The target is holo-[acyl-carrier-protein] synthase from Candidatus Calescamantes bacterium.

Target sequence: MMVKGVGIDIIRISRVEKVYSTHGERFLKRVFSDEEIRYILRSEAKFLERVASTFSAKEAVFKTIGMKRPIIFREIEIIRKPFPSVRIYGHTKDEALRKGIHQIFVSISHDGDLCITIAIAVG

Starting minibinder sequence: GDFDFDGAQFSDEFVEDLAKDIRKVLEILESGPPTPKKREIIRQYRELLRKLEKVEDSPDDPEKRKKFEKEFLKHFLKLSKQGRDEDDKD

Co-folded model of the target and the binder:
Amino acid sequence: MMVKGVGIDIIRISRVEKVYSTHGERFLKRVFSDEEIRYILRSEAKFLERVASTFSAKEAVFKTIGMKRPIIFREIEIIRKPFPSVRIYGHTKDEALRKGIHQIFVSISHDGDLCITIAIAVG
Amino acid sequence: GDFDFDGAQFSDEFVEDLAKDIRKVLEILESGPPTPKKREIIRQYRELLRKLEKVEDSPDDPEKRKKFEKEFLKHFLKLSKQGRDEDDKD
């Protein structure tokens, strides 16, 4: 088992709020799977931090793979139960496998306005 | 099945890049007012960095380097599992 890549993303929840206020539900549907939206909507009080932390995690995961932008966000799914984990689909999965990546781990942290994700890809 | 860290090997580029990125995260966290929650996150990231620096400082001892790589990954995976979402509690 070898480490194949690392990705770190830091985002401010207030920046995500601005994107959401501009684009509304179109942003959510473009970026998140149905399962992710169910997680995000489970708490009205934590809506924006869940949007931000999930978006940040996708960015961090993308960076571990080292493929060219644009990101196909719906191909990187962040699963929350029993702990944060990653599923990858489609072209993004094909590229990860081509690079020898078989599993990606994430550590998601949040404090105040900051969401921080570290992702490590192994294979 | 459980993740097996035996045979883990970090490239020098991986170690250097990750250490640089963790230092950037710490710089951002440390620039604001301290809170108990922020202090704990800083402690966790400093511990990750410290373990990674042990890898960085072991270029000529393959057994020592493998030991520190395993310690880093175990710590990171523990933090990954602690990311169980307290946000899921109502």

All structures and binding outcomes here are computed predictions, and none comes from an assay.

## Round 1

The binder variant with Gly7 to Ala, Val25 to Ala and Asp88 to Asn is likely to bind less avidly than the starting design, our first reference. Val25, in helix 1, originally rests against target Ile10 and Ile116, while the other two residues hardly reach the target. The variant cannot be placed reliably, so lost hydrophobic contact is only a possible cause.

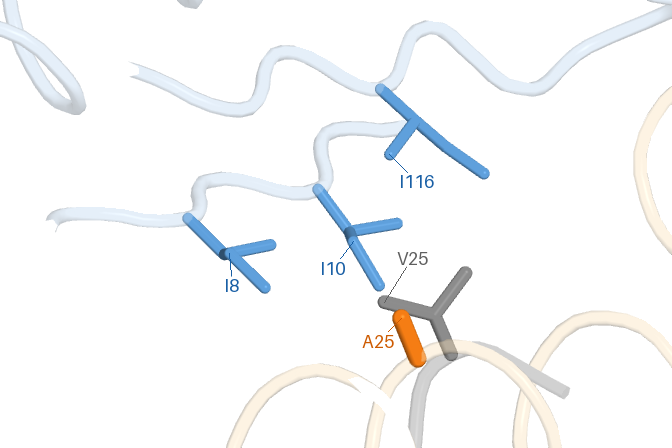
Val25 to Ala beside target Ile8, Ile10 and Ile116, with the old side chain gray, the new one orange and target residues blue. Each close-up shows one of several predicted models, with close polar atoms joined by dashes; only those that persist from model to model count as bonds in the text.

## Round 2

Once Phe10 to Trp, Tyr45 to Arg and Leu77 to Met are made, the predicted interaction is undermined. In the reference, Phe10 meets target Val3, Tyr45 in helix 2 covers target Ile116 and Ile118, and Leu77 touches target Phe105. Putting a charge beside isoleucines could be costly, but there is no dependable complex to check.

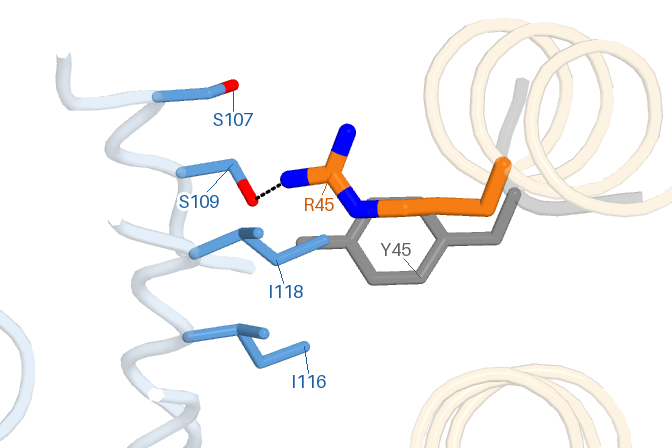
Tyr45 to Arg near target Ser107, Ser109, Ile116 and Ile118.

## Round 3

For Asp6 to Asn, Gly83 to Met and Asp87 to Tyr, the computed binding verdict is unfavorable. All three original residues only graze the target. The bulkier side chains might crowd the end of helix 3, although the variant's position is too uncertain to tell.

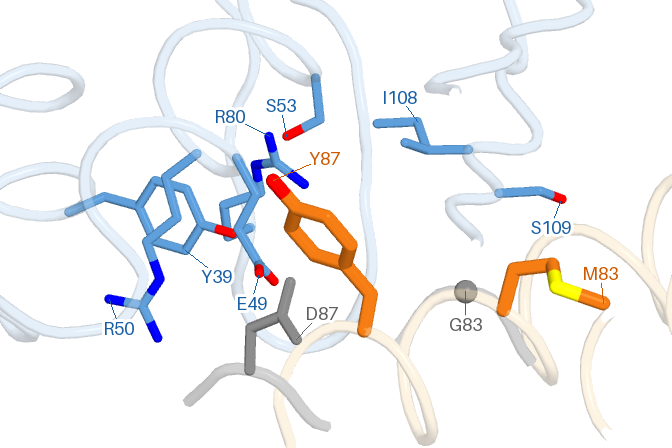
Asp87 to Tyr and Gly83 to Met, overlaid on the reference pose near target Tyr39, Arg50 and Ile108.

## Round 4

Per the model, combining Asp6 to Ser, Lys38 to Ala, Leu77 to Phe and Leu79 to Val probably lowers affinity. These replacements remove a positive charge beside target Asp111 and enlarge the side chain facing target Phe105. With no trustworthy binding arrangement, neither change can be blamed.

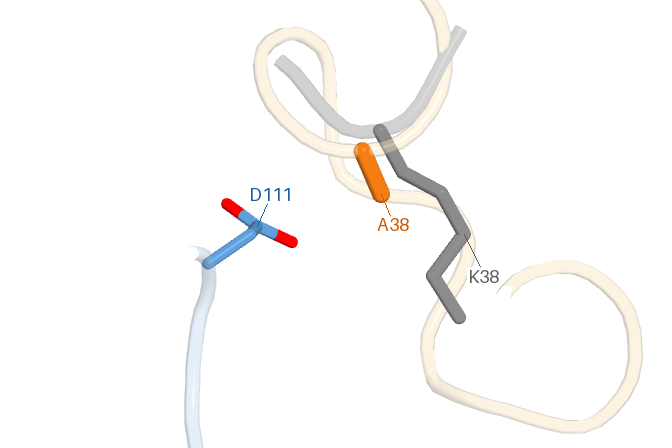
Lys38 to Ala next to target Asp111.

## Round 5

The set Phe3 to Pro, Lys37 to Arg and Gly83 to Leu is predicted to be unfavorable for binding. Phe3, in the binder's opening loop, lies against target Met1, Phe105 and Val122, and Lys37 against target Asp111. The variant finds no convincing placement, leaving the decline unexplained.

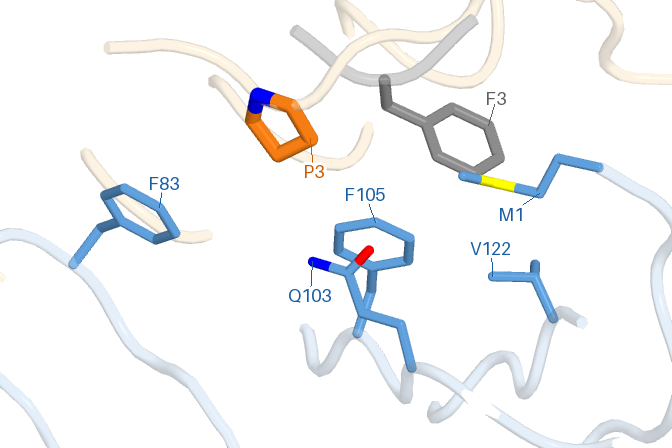
Phe3 to Pro among target Met1, Gln103, Phe105 and Val122.

## Round 6

For modelled binding, Lys37 to His, Ile41 to Tyr and Arg84 to Met are harmful together. Lys37 and Ile41 both adjoin target Asp111, while Arg84 brushes the target loop from Pro82 to Pro84. Two rings may fit poorly around that aspartate, but their contacts cannot be assigned.

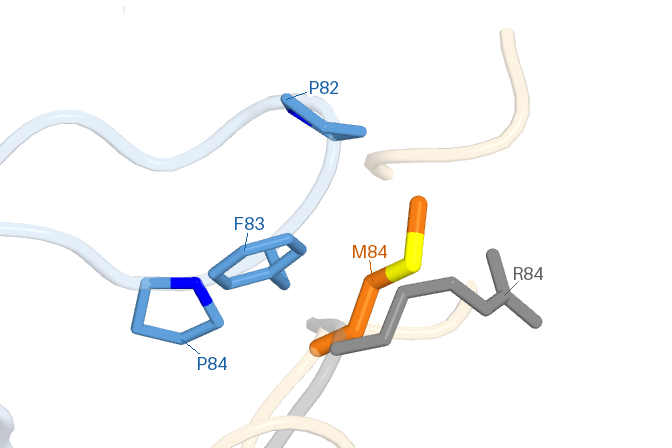
Arg84 to Met alongside target Pro82, Phe83 and Pro84.

## Round 7

The variant with Ile22 to Lys, Val25 to Thr, Leu79 to Val and Asp87 to Glu is expected to bind less avidly than the reference, still the starting design. The first two replacements bring polar groups toward target Ile8, Ile10 and Ile116. That plausibly mismatches a greasy surface, though no reliable structure confirms it.

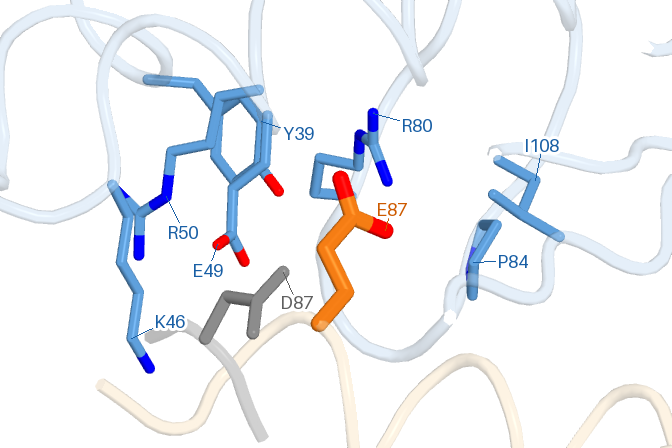
Asp87 to Glu, superimposed on the reference pose near target Tyr39, Glu49 and Arg50.

## Round 8

Once Ala8 to Val, Phe14 to Ile, Tyr45 to His and Asp88 to Glu are made, the predicted interaction is greatly strengthened. All four carry forward into the new reference.

Val8 settles against target Met1, which alanine scarcely reached. Ile14, in helix 1, keeps target Val3 and trades target Val6 for Gly5. His45 touches target Ile116 and Ile118 more lightly than tyrosine did, and Glu88 has no lasting partner.

Elsewhere, binder Leu73 gains target Ile120, and binder Gln9 forms backbone-to-backbone hydrogen bonds with target Met1 and Val3. This strand-like pairing could anchor the opening loop and explain the gain, but no single replacement can take the credit.

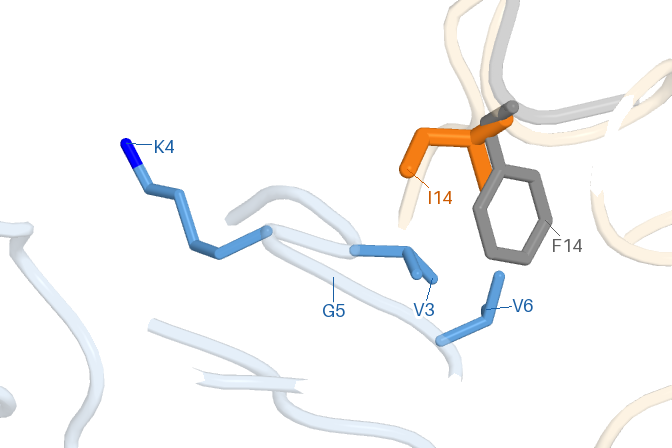
Phe14 to Ile beside target Val3, Lys4, Gly5 and Val6.

## Round 9

Looking at Leu73 to Phe, Phe76 to Met, Leu77 to Ile and Lys89 to Phe, the predicted verdict is strongly unfavorable. Phe76 spans target Phe105, Val106, Ser107, Ile118 and Ile120, and methionine gives up the first two. Phe73 reaches target Phe105, but binder Val8 loses target Met1. A flexible methionine may cover this sheet less well than a broad ring.

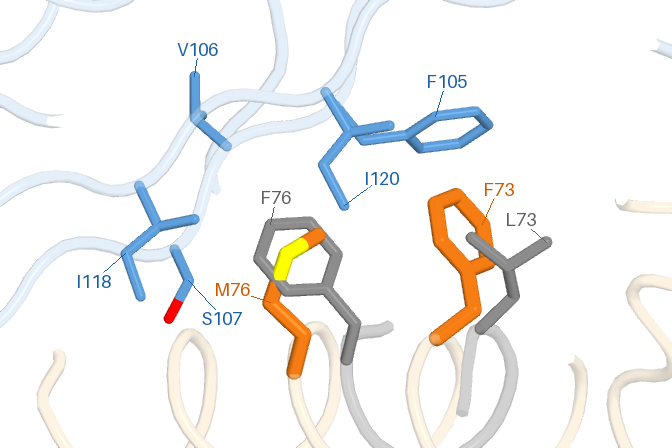
Phe76 to Met and Leu73 to Phe over target Phe105, Ser107, Ile118 and Ile120.

## Round 10

According to the model, Gly7 to Trp, Gln9 to Tyr, Asp21 to Trp and Lys81 to Val probably lower affinity sharply. Tyr9 preserves the backbone pairing, Trp21 and Val81 keep target Ile8 and Phe83 respectively, and Trp7 finds no stable partner. Binder Ile14 loses target Gly5 and binder Leu73 loses target Ile120, yet binder Val8 gains contacts. These mixed shifts do not explain so large a drop.

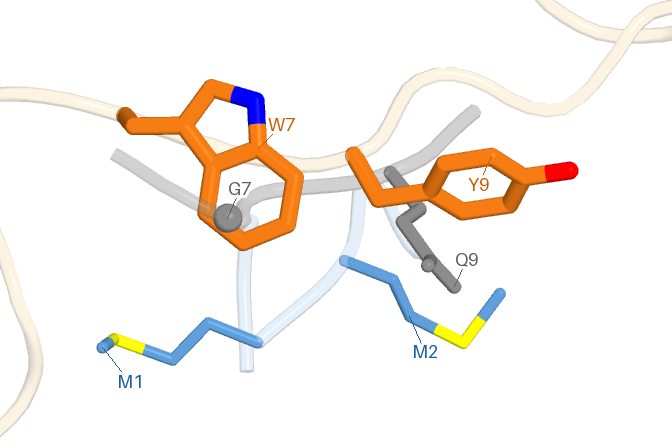
Gln9 to Tyr and Gly7 to Trp near target Met1 and Met2.

## Round 11

The combination Lys37 to Arg, Gly83 to Asn and Arg84 to Gln is favorable for predicted binding and becomes the reference. Where Arg84 had no persistent contact, Gln84 hydrogen bonds to target Tyr39 and Arg80 and leans on target Pro84. A neutral amide plausibly suits that arginine's neighborhood better than another positive charge. Nearby, binder Asp87 and Lys89 gain backbone hydrogen bonds with target Lys46.

Arg37 retains the hydrogen bond to the backbone of target His110 and adds contact with target Asp111, while Asn83 only skims the surface. Gln84 offers the clearest explanation, but it is not tested alone.

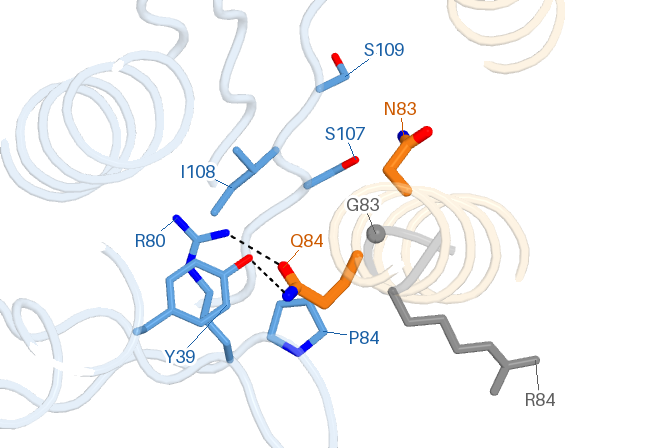
Arg84 to Gln and Gly83 to Asn with target Tyr39, Arg80, Pro84 and Ser107 through Ser109.

## Round 12

For computed binding, Ile14 to Phe, Glu63 to Lys and Leu73 to Met are inconsequential, so the reference stays. Phe14 adds target Lys4 and Val6, Met73 moves from target Ile120 to Phe105, and Lys63 stays off the interface. Binder Gln84 loses its hydrogen bond to target Tyr39, suggesting that this bond is dispensable.

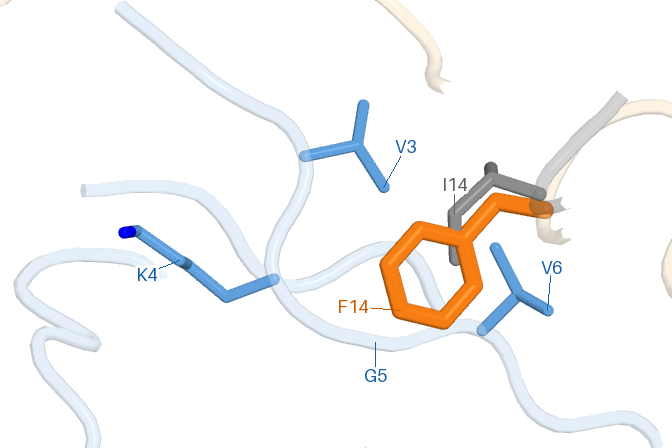
Ile14 to Phe along target Val3 through Val6.

## Round 13

The variant restoring four starting residues, Val8 to Ala, Ile14 to Phe, Gln84 to Arg and Glu88 to Asp, is predicted to bind far less avidly than the reference. Ala8 nearly lets go of target Met1. Arg84 bonds to the backbone of target Pro82 in place of target Tyr39 and Arg80, though Asp88 picks up that tyrosine. Since Phe14 is tolerated in round 12, the losses at binder positions 8 and 84 are likelier causes.

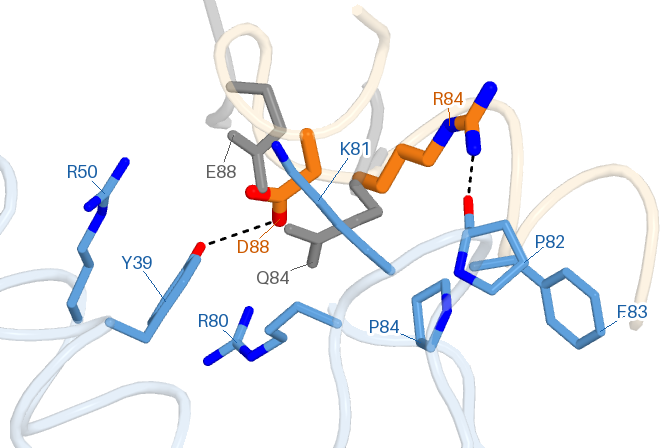
Gln84 to Arg and Glu88 to Asp around target Tyr39, Arg80, Lys81 and Pro82.

## Round 14

With Val8 to Gly, Gln84 to Met, Glu86 to Tyr and Asp87 to Arg in place, the modelled interaction is severely undermined. Gly8 leaves target Met1, and binder Gln9 loses its backbone bond there. Met84 still touches target Arg80 but makes no hydrogen bond, and Tyr86 disengages from target Lys46. Arg87 swaps a salt bridge with target Arg50 for one with target Glu49, while approaching the like charge of target Arg80. Both ends of the binder seem to suffer.

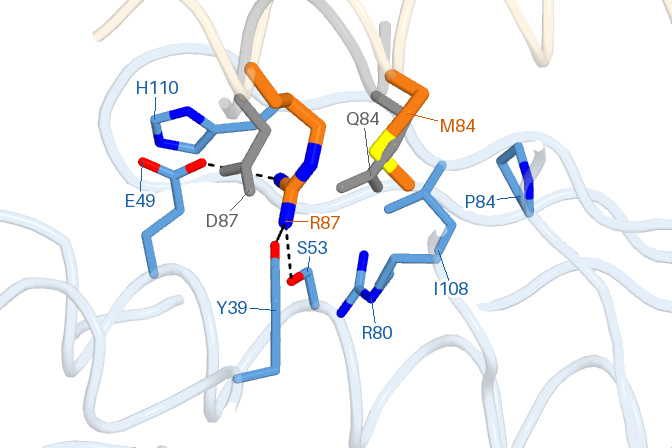
Asp87 to Arg and Gln84 to Met near target Tyr39, Glu49, Ser53 and Arg80.

## Round 15

For Phe10 to Leu, Ile14 to Thr and Asp21 to Leu, the predicted binding verdict is unfavorable. Leu10 and Thr14 still meet target Val3, and Leu21 still meets target Ile8, but Thr14 no longer reaches target Gly5. Smaller or more polar side chains may cover the start of this target strand less effectively.

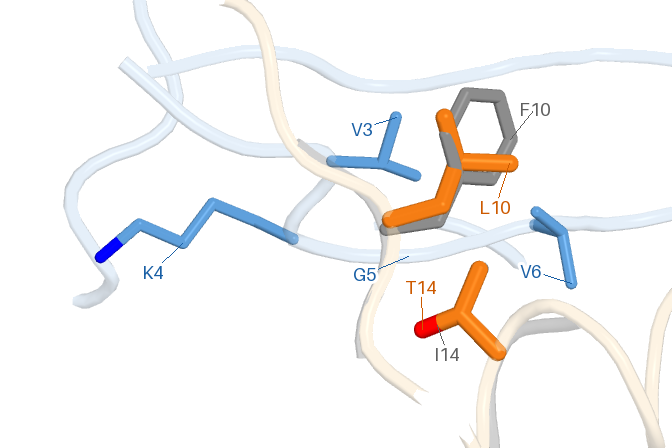
Ile14 to Thr and Phe10 to Leu beside target Val3 through Val6.

## Round 16

Per the model, Thr35 to Leu, Phe72 to Ile, Gln84 to Ile and Glu88 to Lys probably reduce affinity a great deal. Ile72 falls short of target Ile120, which the ring reached. Ile84 sits against target Phe83 and Pro84 but cannot reproduce glutamine's hydrogen bonds, and Lys88 brings positive charge near target Lys81. Leu35's closer contact with target Asp111 apparently cannot compensate.

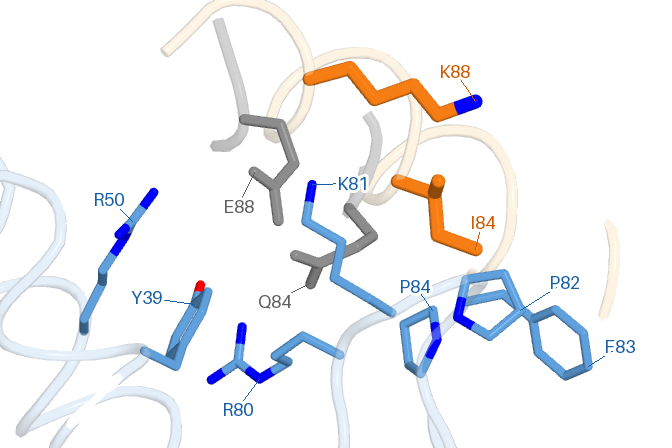
Gln84 to Ile and Glu88 to Lys with target Tyr39, Arg50 and Arg80 through Pro84.

## Round 17

Together, Asp21 to Phe, His45 to Val and Leu77 to Trp are highly unfavorable for predicted binding. Phe21 adds target Val6, and Trp77 extends from target Phe105 to Phe83 and Pro84. However, Val45 loses the contact histidine makes with target Ile116 in the current reference, and binder Ile14 loses target Gly5. The larger rings may disturb the fit even as they touch more of the target.

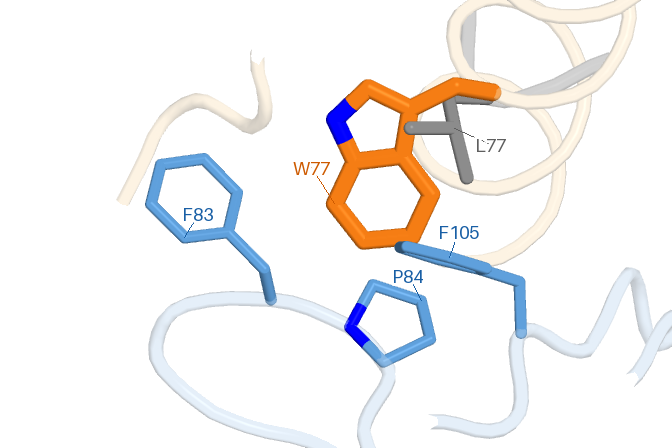
Leu77 to Trp against target Phe83, Pro84 and Phe105.

## Round 18

For modelled binding, Val25 to Ala, Lys38 to Ala and Leu73 to Met make little difference and are not kept. Ala25 holds only target Ile10, and Ala38 forfeits the salt bridge to target Asp111. New contacts may offset this: Met73 adds target Phe105, binder Ile22 reaches target Ile118, and binder Ile28 reaches target Ile10. Both alanines appear in earlier losing sets, which shows the risk of blaming one member of a group.

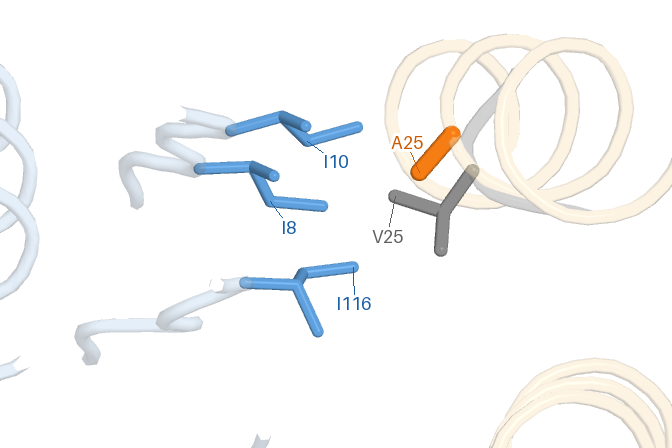
Val25 to Ala facing target Ile8, Ile10 and Ile116.

## Round 19

The variant with Phe3 to Pro, Ile28 to Ala and Arg39 to Lys is expected to bind about as well as the reference, which stays. Pro3 keeps target Phe105 while releasing target Met1 and Gln103, Ala28 nestles against target Ile10, and Lys39 remains unengaged. The salt bridge from binder Lys38 to target Asp111 again disappears without a net cost.

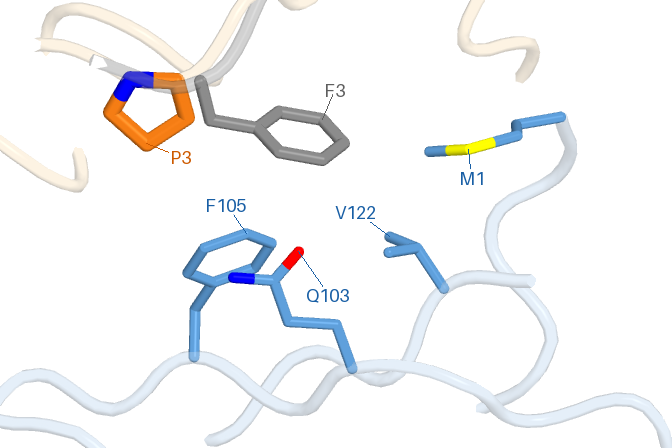
Phe3 to Pro near target Met1, Gln103, Phe105 and Val122.

## The final design and what the target wants

The best design is the round 11 reference, predicted to bind far better than the start. It carries Ala8 to Val, Phe14 to Ile, Lys37 to Arg, Tyr45 to His, Gly83 to Asn, Arg84 to Gln and Asp88 to Glu.

Final sequence: GDFDFDGVQFSDEIVEDLAKDIRKVLEILESGPPTPRKREIIRQHRELLRKLEKVEDSPDDPEKRKKFEKEFLKHFLKLSKQNQDEDEKD

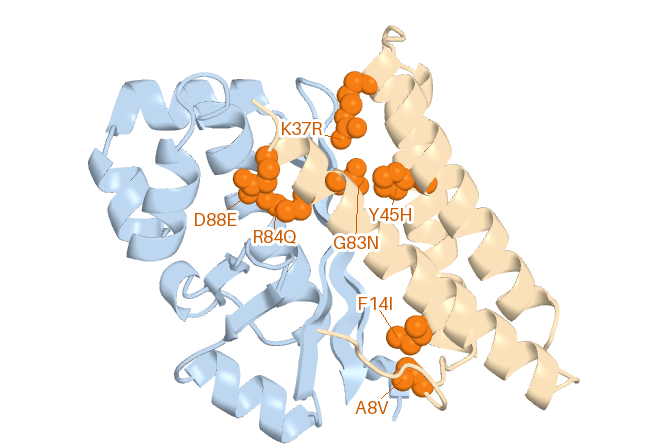
The final complex, with the target pale blue, the binder pale orange and side chains that differ from the start as orange spheres.

The predictions favor hydrophobic coverage of the target's sheet with an anchor at each end, though every preference is inferred from grouped replacements. In the center, that means aromatic Phe72 and Phe76 with Leu77 over target Phe105, Ile118 and Ile120. Nonpolar binder residues Phe10, Ile14, Leu18 and Val25 follow the target from Val3 to Ile10, and binder His45 reaches target Ile116.

At one end, the models favor a small hydrophobic side chain like binder Val8 against target Met1, beside the backbone pairing of binder Gln9. At the other, they favor a neutral hydrogen-bonding residue like binder Gln84 by target Arg80, with acidic binder Asp87 by target Arg50. Every set that removes Gln84 fares far worse.

Binder positions 3, 25, 38 and 73 tolerate some change once both anchors are present, and position 14 accepts Ile or Phe. The predictions discourage giving up the central rings, putting charge against the isoleucine patch at binder position 22 or 45, and adding bulky aromatics merely to touch more surface.